Designing an antibody against a TlpA family disulfide reductase

The target, a TlpA family protein disulfide reductase from Nevskiaceae: MPKLLSAALLALACALPAQAATIGDMAPEAAGVVLSGPEGIKLSQLKGRVVIVDFWASWCGPCIQAMPELDAMRADLHKKGYGDKFEVLGVSIDRNVEDARRFAKARPVTYPLVVDQLGFAPRFYEVWRLPATYLVAQDGRISMVYHGYGAGFTEDLKQRVIALMNKK

The starting antibody Fv: VH: EVQLVESGGGLVQPGGSLRLSCAASGYTFSKYYMNWVRQAPGKGLEWVGWIDAGSGSTTYAADFKRRFTFSLDTSKSTAYLQMNSLRAEDTAVYYCAKAGTDEKEGAFAFDVWGQGTLVTVSS VL: DIQMTQSPSSLSASVGDRVTITCSASQDIDEFLNWYQQKPGKAPKVLIYFADKLLSGVPSRFSGSGSGTDFTLTISSLQPEDFATYYCQQNVKFPYTFGQGTKVEIK

Modelled complex:
């Protein structure tokens, strides 16, 4: 029984789709060591909200530009009373939690941050370049995917968040 | 083996146009940023901008934004730099350079460069 | 734009010398500083990323240090093949910018 359950868990982790998580798919779980935010926070606990799942790392230069913009967007929407409808979850892919912790202390944001040391979420999402940003609708399905950072990223993302929140 | 090969340089008159090519091989072209960097004779390096080979999204340094255009032919794993309204100060060796995506590749440093192609803008 | 200033602009040194090149950023760039080597007639080659991380295949005599605005490239024992121009580059804020270069000449 323990051997079969362990094999089933490993097989389940290995049997998840080989292709990247795409628009319309259920977003894979995103969790890790919590650097800031509620203890044990993970994506599945945020169902019912529009969630930005943002993959980052301490060595990611473009993330320095993207993360403050996400934080400002979140703060604006929360100030306008959308805190129960919208959240950002930052997921570090750093192998060393202390590298991620040092980055977060030097460049603080107010949204929850976790570190996926074991690489489960980035593997199931098939993250191949940072920042990688997944817009997750209220039902837990991926509505949009961004690989990288470029001009107009935050404005496009904000409009999509607002559109999702206004549809219900 | 990752390789980048620039071509299309040459002599052009002021006000003219030229298109440079950067043929990539040895890696998944669409997963990386392609940078353009130039170096005037005897001078330092100047970043022109980059194109996301997957999405086609572009970022230009301000001085080039109106005269230079990046494009792709993903079926040929090739990036292009279209240069218009060329000026004498655009005379340089033009490089394409791949940015990395992780720590093995130097994070976002330019880990692979082509050999460069010379553009001369002269009357 | 973030200006990157290298010092010295050139230097001459003997094989075996310890060589130090500095790079100053006009704004805080954390550790997002790379070092490139360019030999005459060749394309640049990245040596160091993230201020102090050595690329695979780069000799261990090269090292980098610094954070914020002040950075250093050190060659612990200069070799004949190290004759080149060295550039620092910040890659945290567009436009990405290079230092003006430091030419290292072997006596």
């Amino acid at each position: 029984m323990p051997k079969l359950l362990s094999a089933a868990l490993l097989a389940l982790a290995c049997a998840l789709p080989a292709q990247a998580a795409t628009i319309g798919d259920m977003a894979p779980e995103a969790a890790g060591v919590v650097l800031s935010g509620p203890e044990g926070i993970k994506l599945s606990q945020l169902k019912g909200r529009v969630v930005i799942v943002d993959f980052w790392a301490s060595w990611c230069g473009p993330c320095i530009q993207a993360m403050p913009e996400l934080d400002a967007m979140r703060a604006d929407l929360h100030k306008k009373g959308y805190g129960d409808k919208f959240e950002v979850l930052g997921v570090s892919i750093d192998r060393n939690v202390e590298d991620a912790r040092r980055f977060a202390k030097a460049r603080p944001v107010t949204y929850p941050l976790v570190v996926d040391q074991l690489g489960f979420a980035p593997r199931f999402y098939e993250v191949w370049r940072l920042p990688a940003t997944y817009l997750v609708a209220q039902d837990g399905r991926i509505s949009m995917v961004y690989h990288g950072y470029g001009a107009g990223f935050t404005e496009d993302l904000k409009q999509r968040v607002i559109a999702l929140m206004n549809k219900k | 083996e990752v390789q980048l090969v620039e071509s299309g340089g040459g002599l052009v008159q002021p006000g003219g146009s030229l298109r440079l090519s950067c043929a990539a091989s040895g890696y998944t072209f669409s997963k990386y940023y392609m940078n353009w960097v130039r170096q005037a004779p005897g001078k330092g390096l100047e970043w022109v901008g980059w194109i996301d080979a997957g999405s086609g999204s572009t970022t230009y340094a301000a001085d080039f934004k109106r005269r230079f255009t990046f494009s792709l032919d993903t079926s040929k794993s090739t990036a292009y730099l279209q240069m218009n309204s060329l000026r004498a100060e655009d005379t340089a060796v033009y490089y394409c350079a791949k940015a990395g995506t992780d720590e093995k590749e130097g994070a976002f440093a330019f880990d692979v460069w082509g050999q460069g192609t010379l553009v001369t803008v002269s009357s | 734009d973030i200006q990157m200033t290298q010092s010295p602009s050139s230097l001459s040194a003997s094989v075996g010398d310890r060589v130090t090149i500095t790079c100053s950023a006009s704004q805080d760039i954390d550790e997002f500083l790379n070092w490139y080597q360019q030999k005459p007639g060749k394309a640049p080659k990245v040596l160091i990323y993230f201020a102090d991380k050595l690329l695979s295949g780069v000799p261990s005599r090269f090292s980098g240090s610094g954070s914020g605005t002040d950075f250093t490239l050190t060659i612990s024992s200069l070799q004949p093949e190290d004759f080149a121009t060295y550039y620092c580059q910040q890659n945290v804020k567009f436009p990405y910018t290079f230092g003006q270069g430091t030419k290292v000449e072997i006596k």

The site spans the target's Ser58–Cys60 loop, the helix from Gly61 to Gln65, and loops carrying Arg107, Trp128–Leu130 and Tyr149. Residues are numbered sequentially along each chain. All structures and outcomes here are computed from models of the interface, not measured. Each mutant is compared with the template, the best design so far.

1. What happens with histidine in place of heavy-chain Glu103, which lies against and hydrogen-bonds to target Trp59, and asparagine in place of light-chain Tyr96, which grazes target Pro62? Result: Predicted binding is far weaker. The model cannot place the antibody reliably, so no contacts explain the drop.

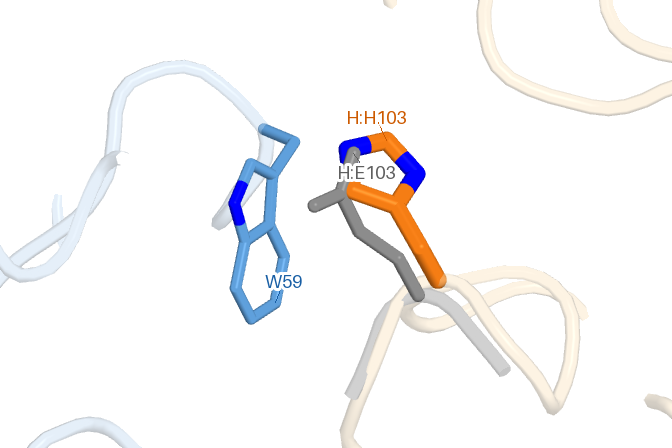
Heavy-chain Glu103 to histidine beside Trp59, with the old side chain gray, the new one orange and target residues blue. Only one of the repeated predictions is pictured each time, with dashes for its possible hydrogen bonds; a bond that most other predictions lack is treated as absent in the text.

2. What about asparagine in place of light-chain Phe32, which covers target Trp59, Cys60, Gly61 and Ile64, and aspartate in place of light-chain Phe50, which rests on target Ser58 and Trp59? Result: Computed binding goes down. Both new residues only skim the target, and contacts shift elsewhere. Small polar groups probably cover this largely nonpolar patch poorly.

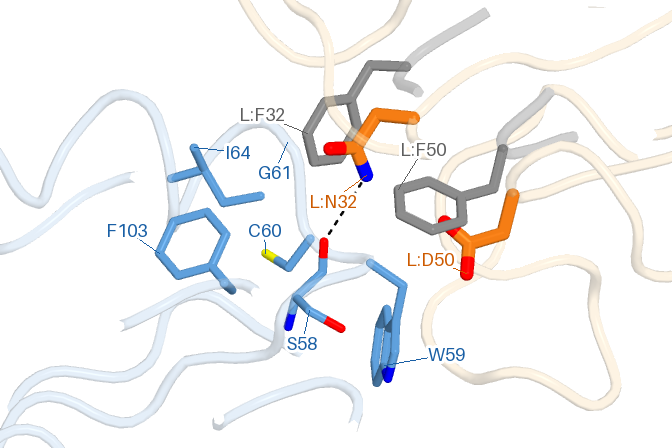
Light-chain Phe32 to asparagine and Phe50 to aspartate, near target Ser58–Gly61 and Ile64.

3. How does the design fare with glutamate in place of heavy-chain Asp52, salt-bridged to target Arg129, and tyrosine in place of light-chain Phe94, which meets target Tyr149? Result: It ranks far worse. Glu52 keeps the salt bridge, while Tyr94 leaves Tyr149 and just brushes target Gln65. The longer acid may fit poorly, though the lost aromatic contact could also matter.

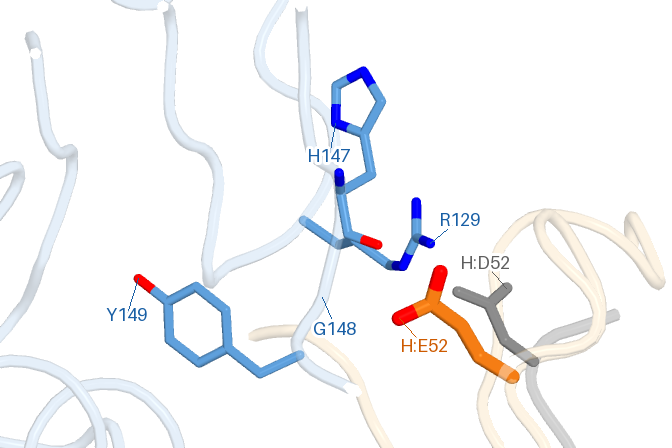
Heavy-chain Asp52 to glutamate, with target Arg129 and His147–Tyr149.

4. Heavy-chain Tyr33 lies against target Arg129 and hydrogen-bonds to the target's Tyr149 backbone. What follows from phenylalanine in its place, with serine in place of light-chain Asp28, which grazes target Arg107? Result: Predicted binding is weaker. Ser28 stays marginal, and Phe33 keeps the Arg129 contact but lacks the hydroxyl for the hydrogen bond, the likelier cost.

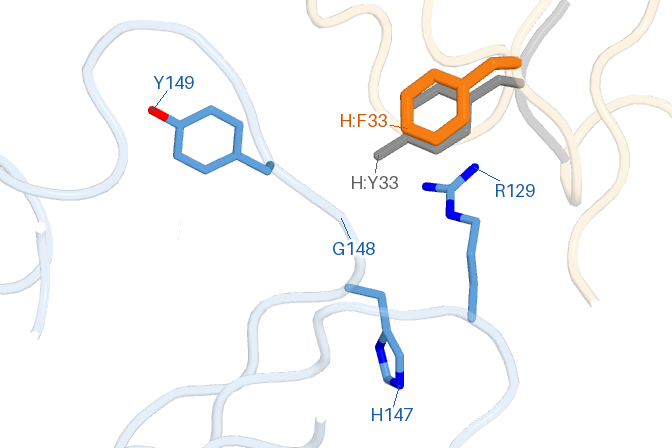
Heavy-chain Tyr33 to phenylalanine, with target Arg129 and His147–Tyr149.

5. What about tyrosine in place of light-chain Phe32, over the target's Trp59 patch, and alanine in place of light-chain Val92, which touches target Ile64 and makes a backbone hydrogen bond with target Gln65? Result: The mutant ranks worse. Tyr32 keeps its packing and adds a hydrogen bond to the target's Ser58 backbone, but Ala92 loses the valine's contacts, which may outweigh that gain.

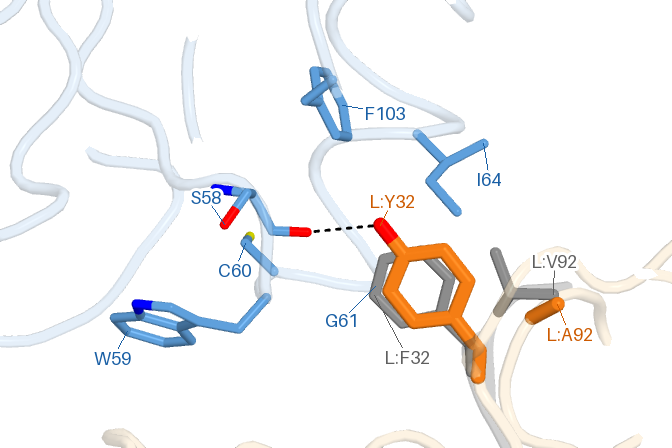
Light-chain Phe32 to tyrosine and Val92 to alanine, with target Ser58–Gly61 and Ile64.

6. What is the effect of arginine in place of heavy-chain Lys31, which leans on target Trp128, and tryptophan in place of light-chain Tyr96, at the edge of target Pro62? Result: Computed binding is about the same, and the template stays. Arg31 meets Trp128 as lysine does, and Trp96 finds no lasting contact, so the interface seems little altered.

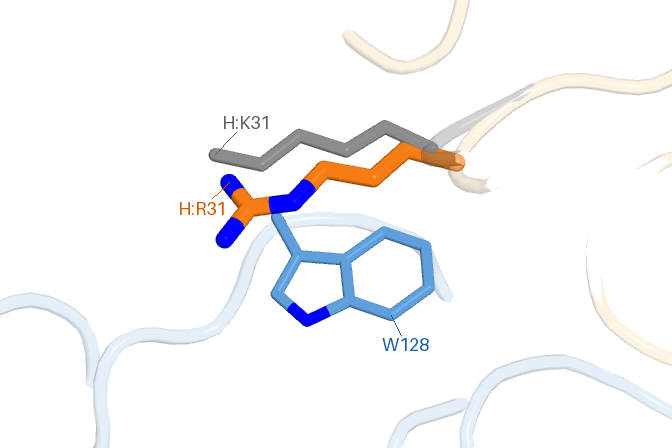
Heavy-chain Lys31 to arginine, beside target Trp128.

7. What comes of isoleucine in place of heavy-chain Trp50, which skims target Tyr149, and leucine in place of heavy-chain Glu103, the hydrogen-bond partner of target Trp59? Result: Computed binding goes down. Leu103 touches Trp59 without the hydrogen bond, Ile50 makes no stable contact, and heavy-chain Tyr33 slips off target Arg129. The smaller residue at 50 may support neighboring loops less well.

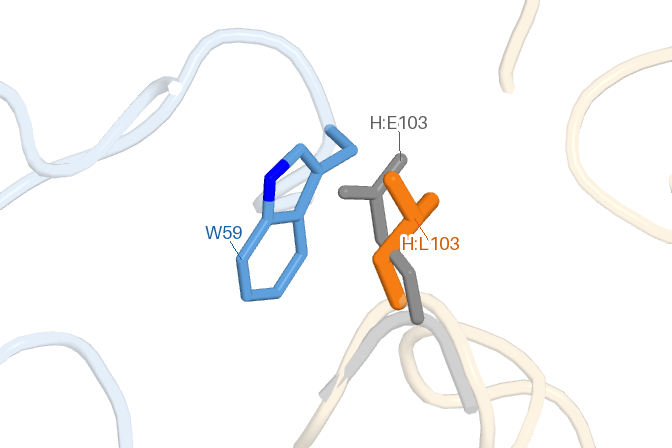
Heavy-chain Glu103 to leucine, beside target Trp59.

8. What if arginine in place of heavy-chain Lys31, by target Trp128, comes with tyrosine in place of heavy-chain Phe108, which nestles against target Trp59, Cys60, Pro62 and Leu130? Result: Predicted binding is stronger, and both swaps enter the template. With packing intact, Tyr108 hydrogen-bonds to the target's Leu130 backbone, and Arg31 gains a backbone hydrogen bond with target Arg129. Mutant 6 also carries Arg31 without improving, which points toward the new hydroxyl but does not isolate it.

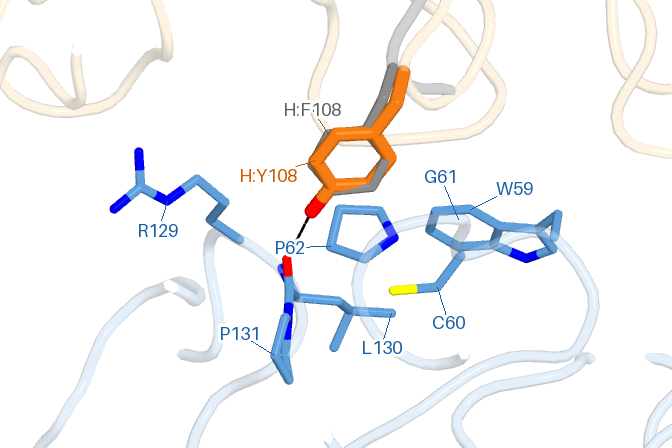
Heavy-chain Phe108 to tyrosine, among target Trp59–Pro62 and Arg129–Pro131.

9. How about leucine in place of heavy-chain Gly54, which has no lasting target contact, and tyrosine in place of light-chain Lys93, which brushes target Gln65? Result: This mutant ranks better and becomes the template. Leu54 reaches target Trp128 and His147, while Tyr93 lies against target Ile64 and hydrogen-bonds to target Arg107. Both cover more surface, and either or both may account for the gain.

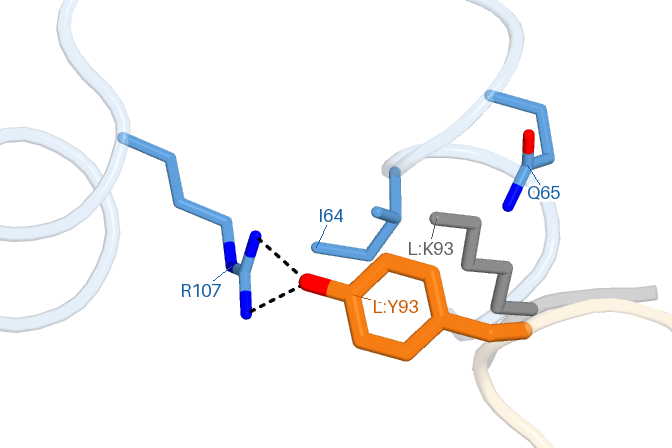
Light-chain Lys93 to tyrosine, with target Ile64, Gln65 and Arg107.

10. What happens with glutamate in place of heavy-chain Tyr33, partner of target Arg129 and Tyr149, and leucine in place of heavy-chain Glu103, which now simply rests on target Trp59? Result: Predicted binding falls sharply. Leu103 still meets Trp59, but Glu33 hardly reaches Arg129 and misses the Tyr149 backbone. An opposite charge seems a poor substitute for the ring and its hydroxyl.

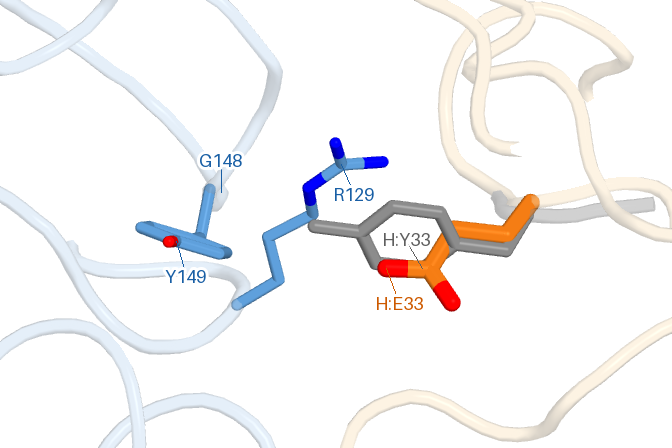
Heavy-chain Tyr33 to glutamate, with target Arg129, Gly148 and Tyr149.

11. What about isoleucine in place of that same heavy-chain Tyr33, with methionine in place of light-chain Phe32, over target Trp59–Gly61 and Ile64? Result: The design ranks worse. Met32 covers the same residues, whereas Ile33 only grazes Arg129 and loses the Tyr149 hydrogen bond, probably the larger cost.

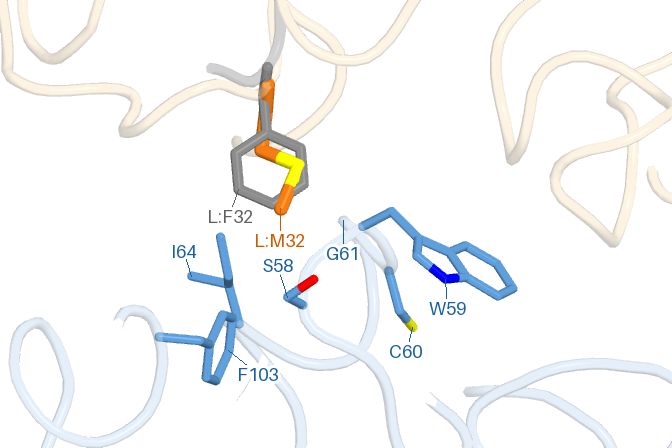
Light-chain Phe32 to methionine, with target Ser58–Gly61, Ile64 and Phe103.

12. What follows from glutamate in place of heavy-chain Asp52, paired with target Arg129, and tyrosine in place of heavy-chain Leu54, against target Trp128 and His147? Result: Computed binding goes far down. The salt bridge and packing survive, so the contacts do not explain it. Mutant 3 shares Glu52 and also drops steeply, suggesting that the acid's length matters.

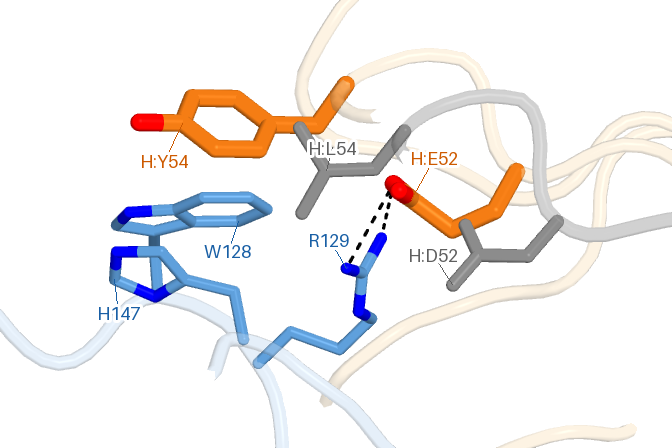
Heavy-chain Leu54 to tyrosine and Asp52 to glutamate, with target Trp128, Arg129 and His147.

13. How does the design fare with asparagine in place of the salt-bridging heavy-chain Asp52, and valine in place of heavy-chain Ser57, which hydrogen-bonds to the target's Ala151 backbone? Result: It ranks far worse. Asn52 hydrogen-bonds to target Arg129 and the target's His147 backbone, and Val57 touches target Gly150. These apparently cannot make up for losing the charge pair and the serine's bond.

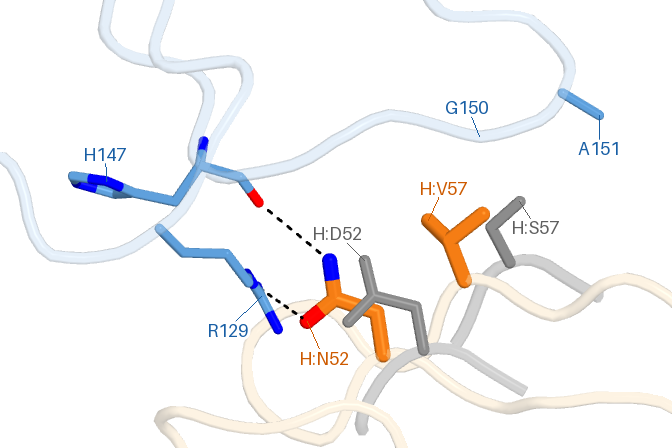
Heavy-chain Asp52 to asparagine and Ser57 to valine, with target Arg129, His147, Gly150 and Ala151.

14. What comes of serine in place of heavy-chain Gly100, which makes no stable target contact, and leucine in place of light-chain Asp30, salt-bridged to target Arg107? Result: Computed binding goes up, and both swaps join the template. Leu30 lies along Arg107, while Ser100 stays off the target. Heavy-chain Glu103 regains its hydrogen bond to target Trp59, and light-chain Phe32 reaches target Phe103. Nonpolar packing may serve as well as the salt bridge, or the serine may steady its loop.

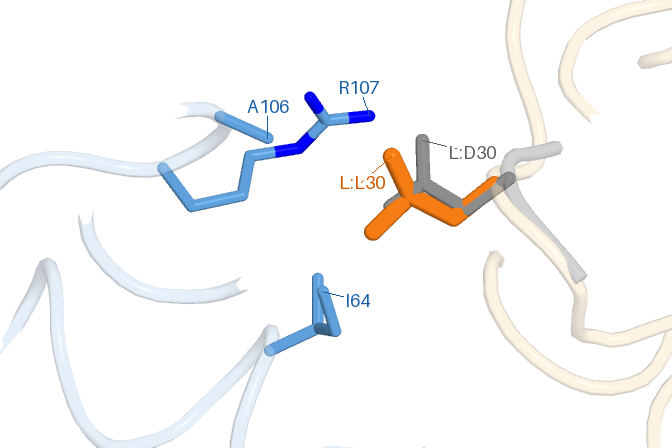
Light-chain Asp30 to leucine, with target Ile64, Ala106 and Arg107.

15. What happens with glycine in place of both heavy-chain Leu54, against target Trp128, Arg129 and His147, and heavy-chain Tyr108, which meets target Trp59, Cys60, Pro62 and the Leu130 backbone? Result: Predicted binding is much weaker. Neither glycine holds a contact, so the missing side chains probably leave gaps in the interface.

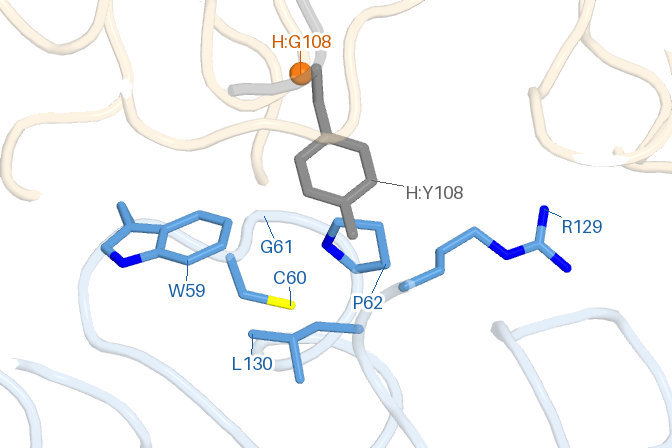
Heavy-chain Tyr108 to glycine, with target Trp59–Pro62, Arg129 and Leu130.

The best design is mutant 14, carrying heavy-chain Arg31, Leu54, Ser100 and Tyr108 with light-chain Leu30 and Tyr93. It ranks far better than the start, and its interface is predicted with confidence.

Its sequence: VH: EVQLVESGGGLVQPGGSLRLSCAASGYTFSRYYMNWVRQAPGKGLEWVGWIDALSGSTTYAADFKRRFTFSLDTSKSTAYLQMNSLRAEDTAVYYCAKASTDEKEGAYAFDVWGQGTLVTVSS VL: DIQMTQSPSSLSASVGDRVTITCSASQDILEFLNWYQQKPGKAPKVLIYFADKLLSGVPSRFSGSGSGTDFTLTISSLQPEDFATYYCQQNVYFPYTFGQGTKVEIK

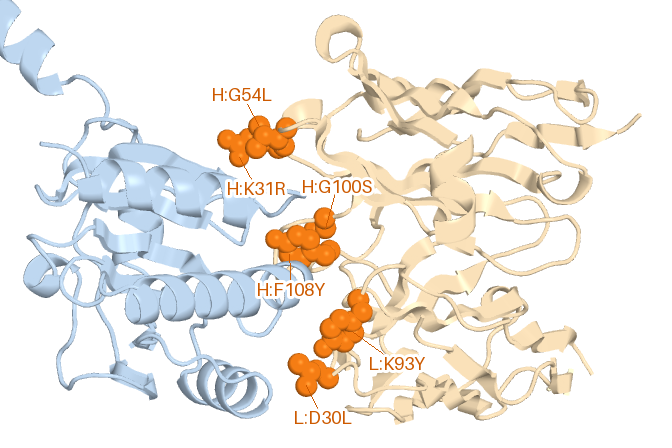
The whole final complex, with the target pale blue, the binder pale orange and side chains that differ from the start as orange spheres.

What does this target want from a binder? Around target Trp59, the predictions favor aromatic cover from light-chain Phe32 and Phe50 and heavy-chain Tyr108, whose hydroxyl also reaches the target backbone. Heavy-chain Glu103 supplies a hydrogen bond to Trp59.

Around target Arg129, they favor a short acid at heavy-chain 52 and tyrosine at heavy-chain 33, flanked on that chain by Arg31, nonpolar Leu54 and hydrogen-bonding Ser57. Toward target Ile64 and Arg107, they favor the packing of light-chain Leu30, Val92 and Tyr93.

The predictions argue against lengthening or neutralizing heavy-chain Asp52, replacing heavy-chain Tyr33, putting small polar residues over the Trp59 patch, or trimming well-packed side chains. Because every mutant carries two swaps, the share of any single position remains an inference.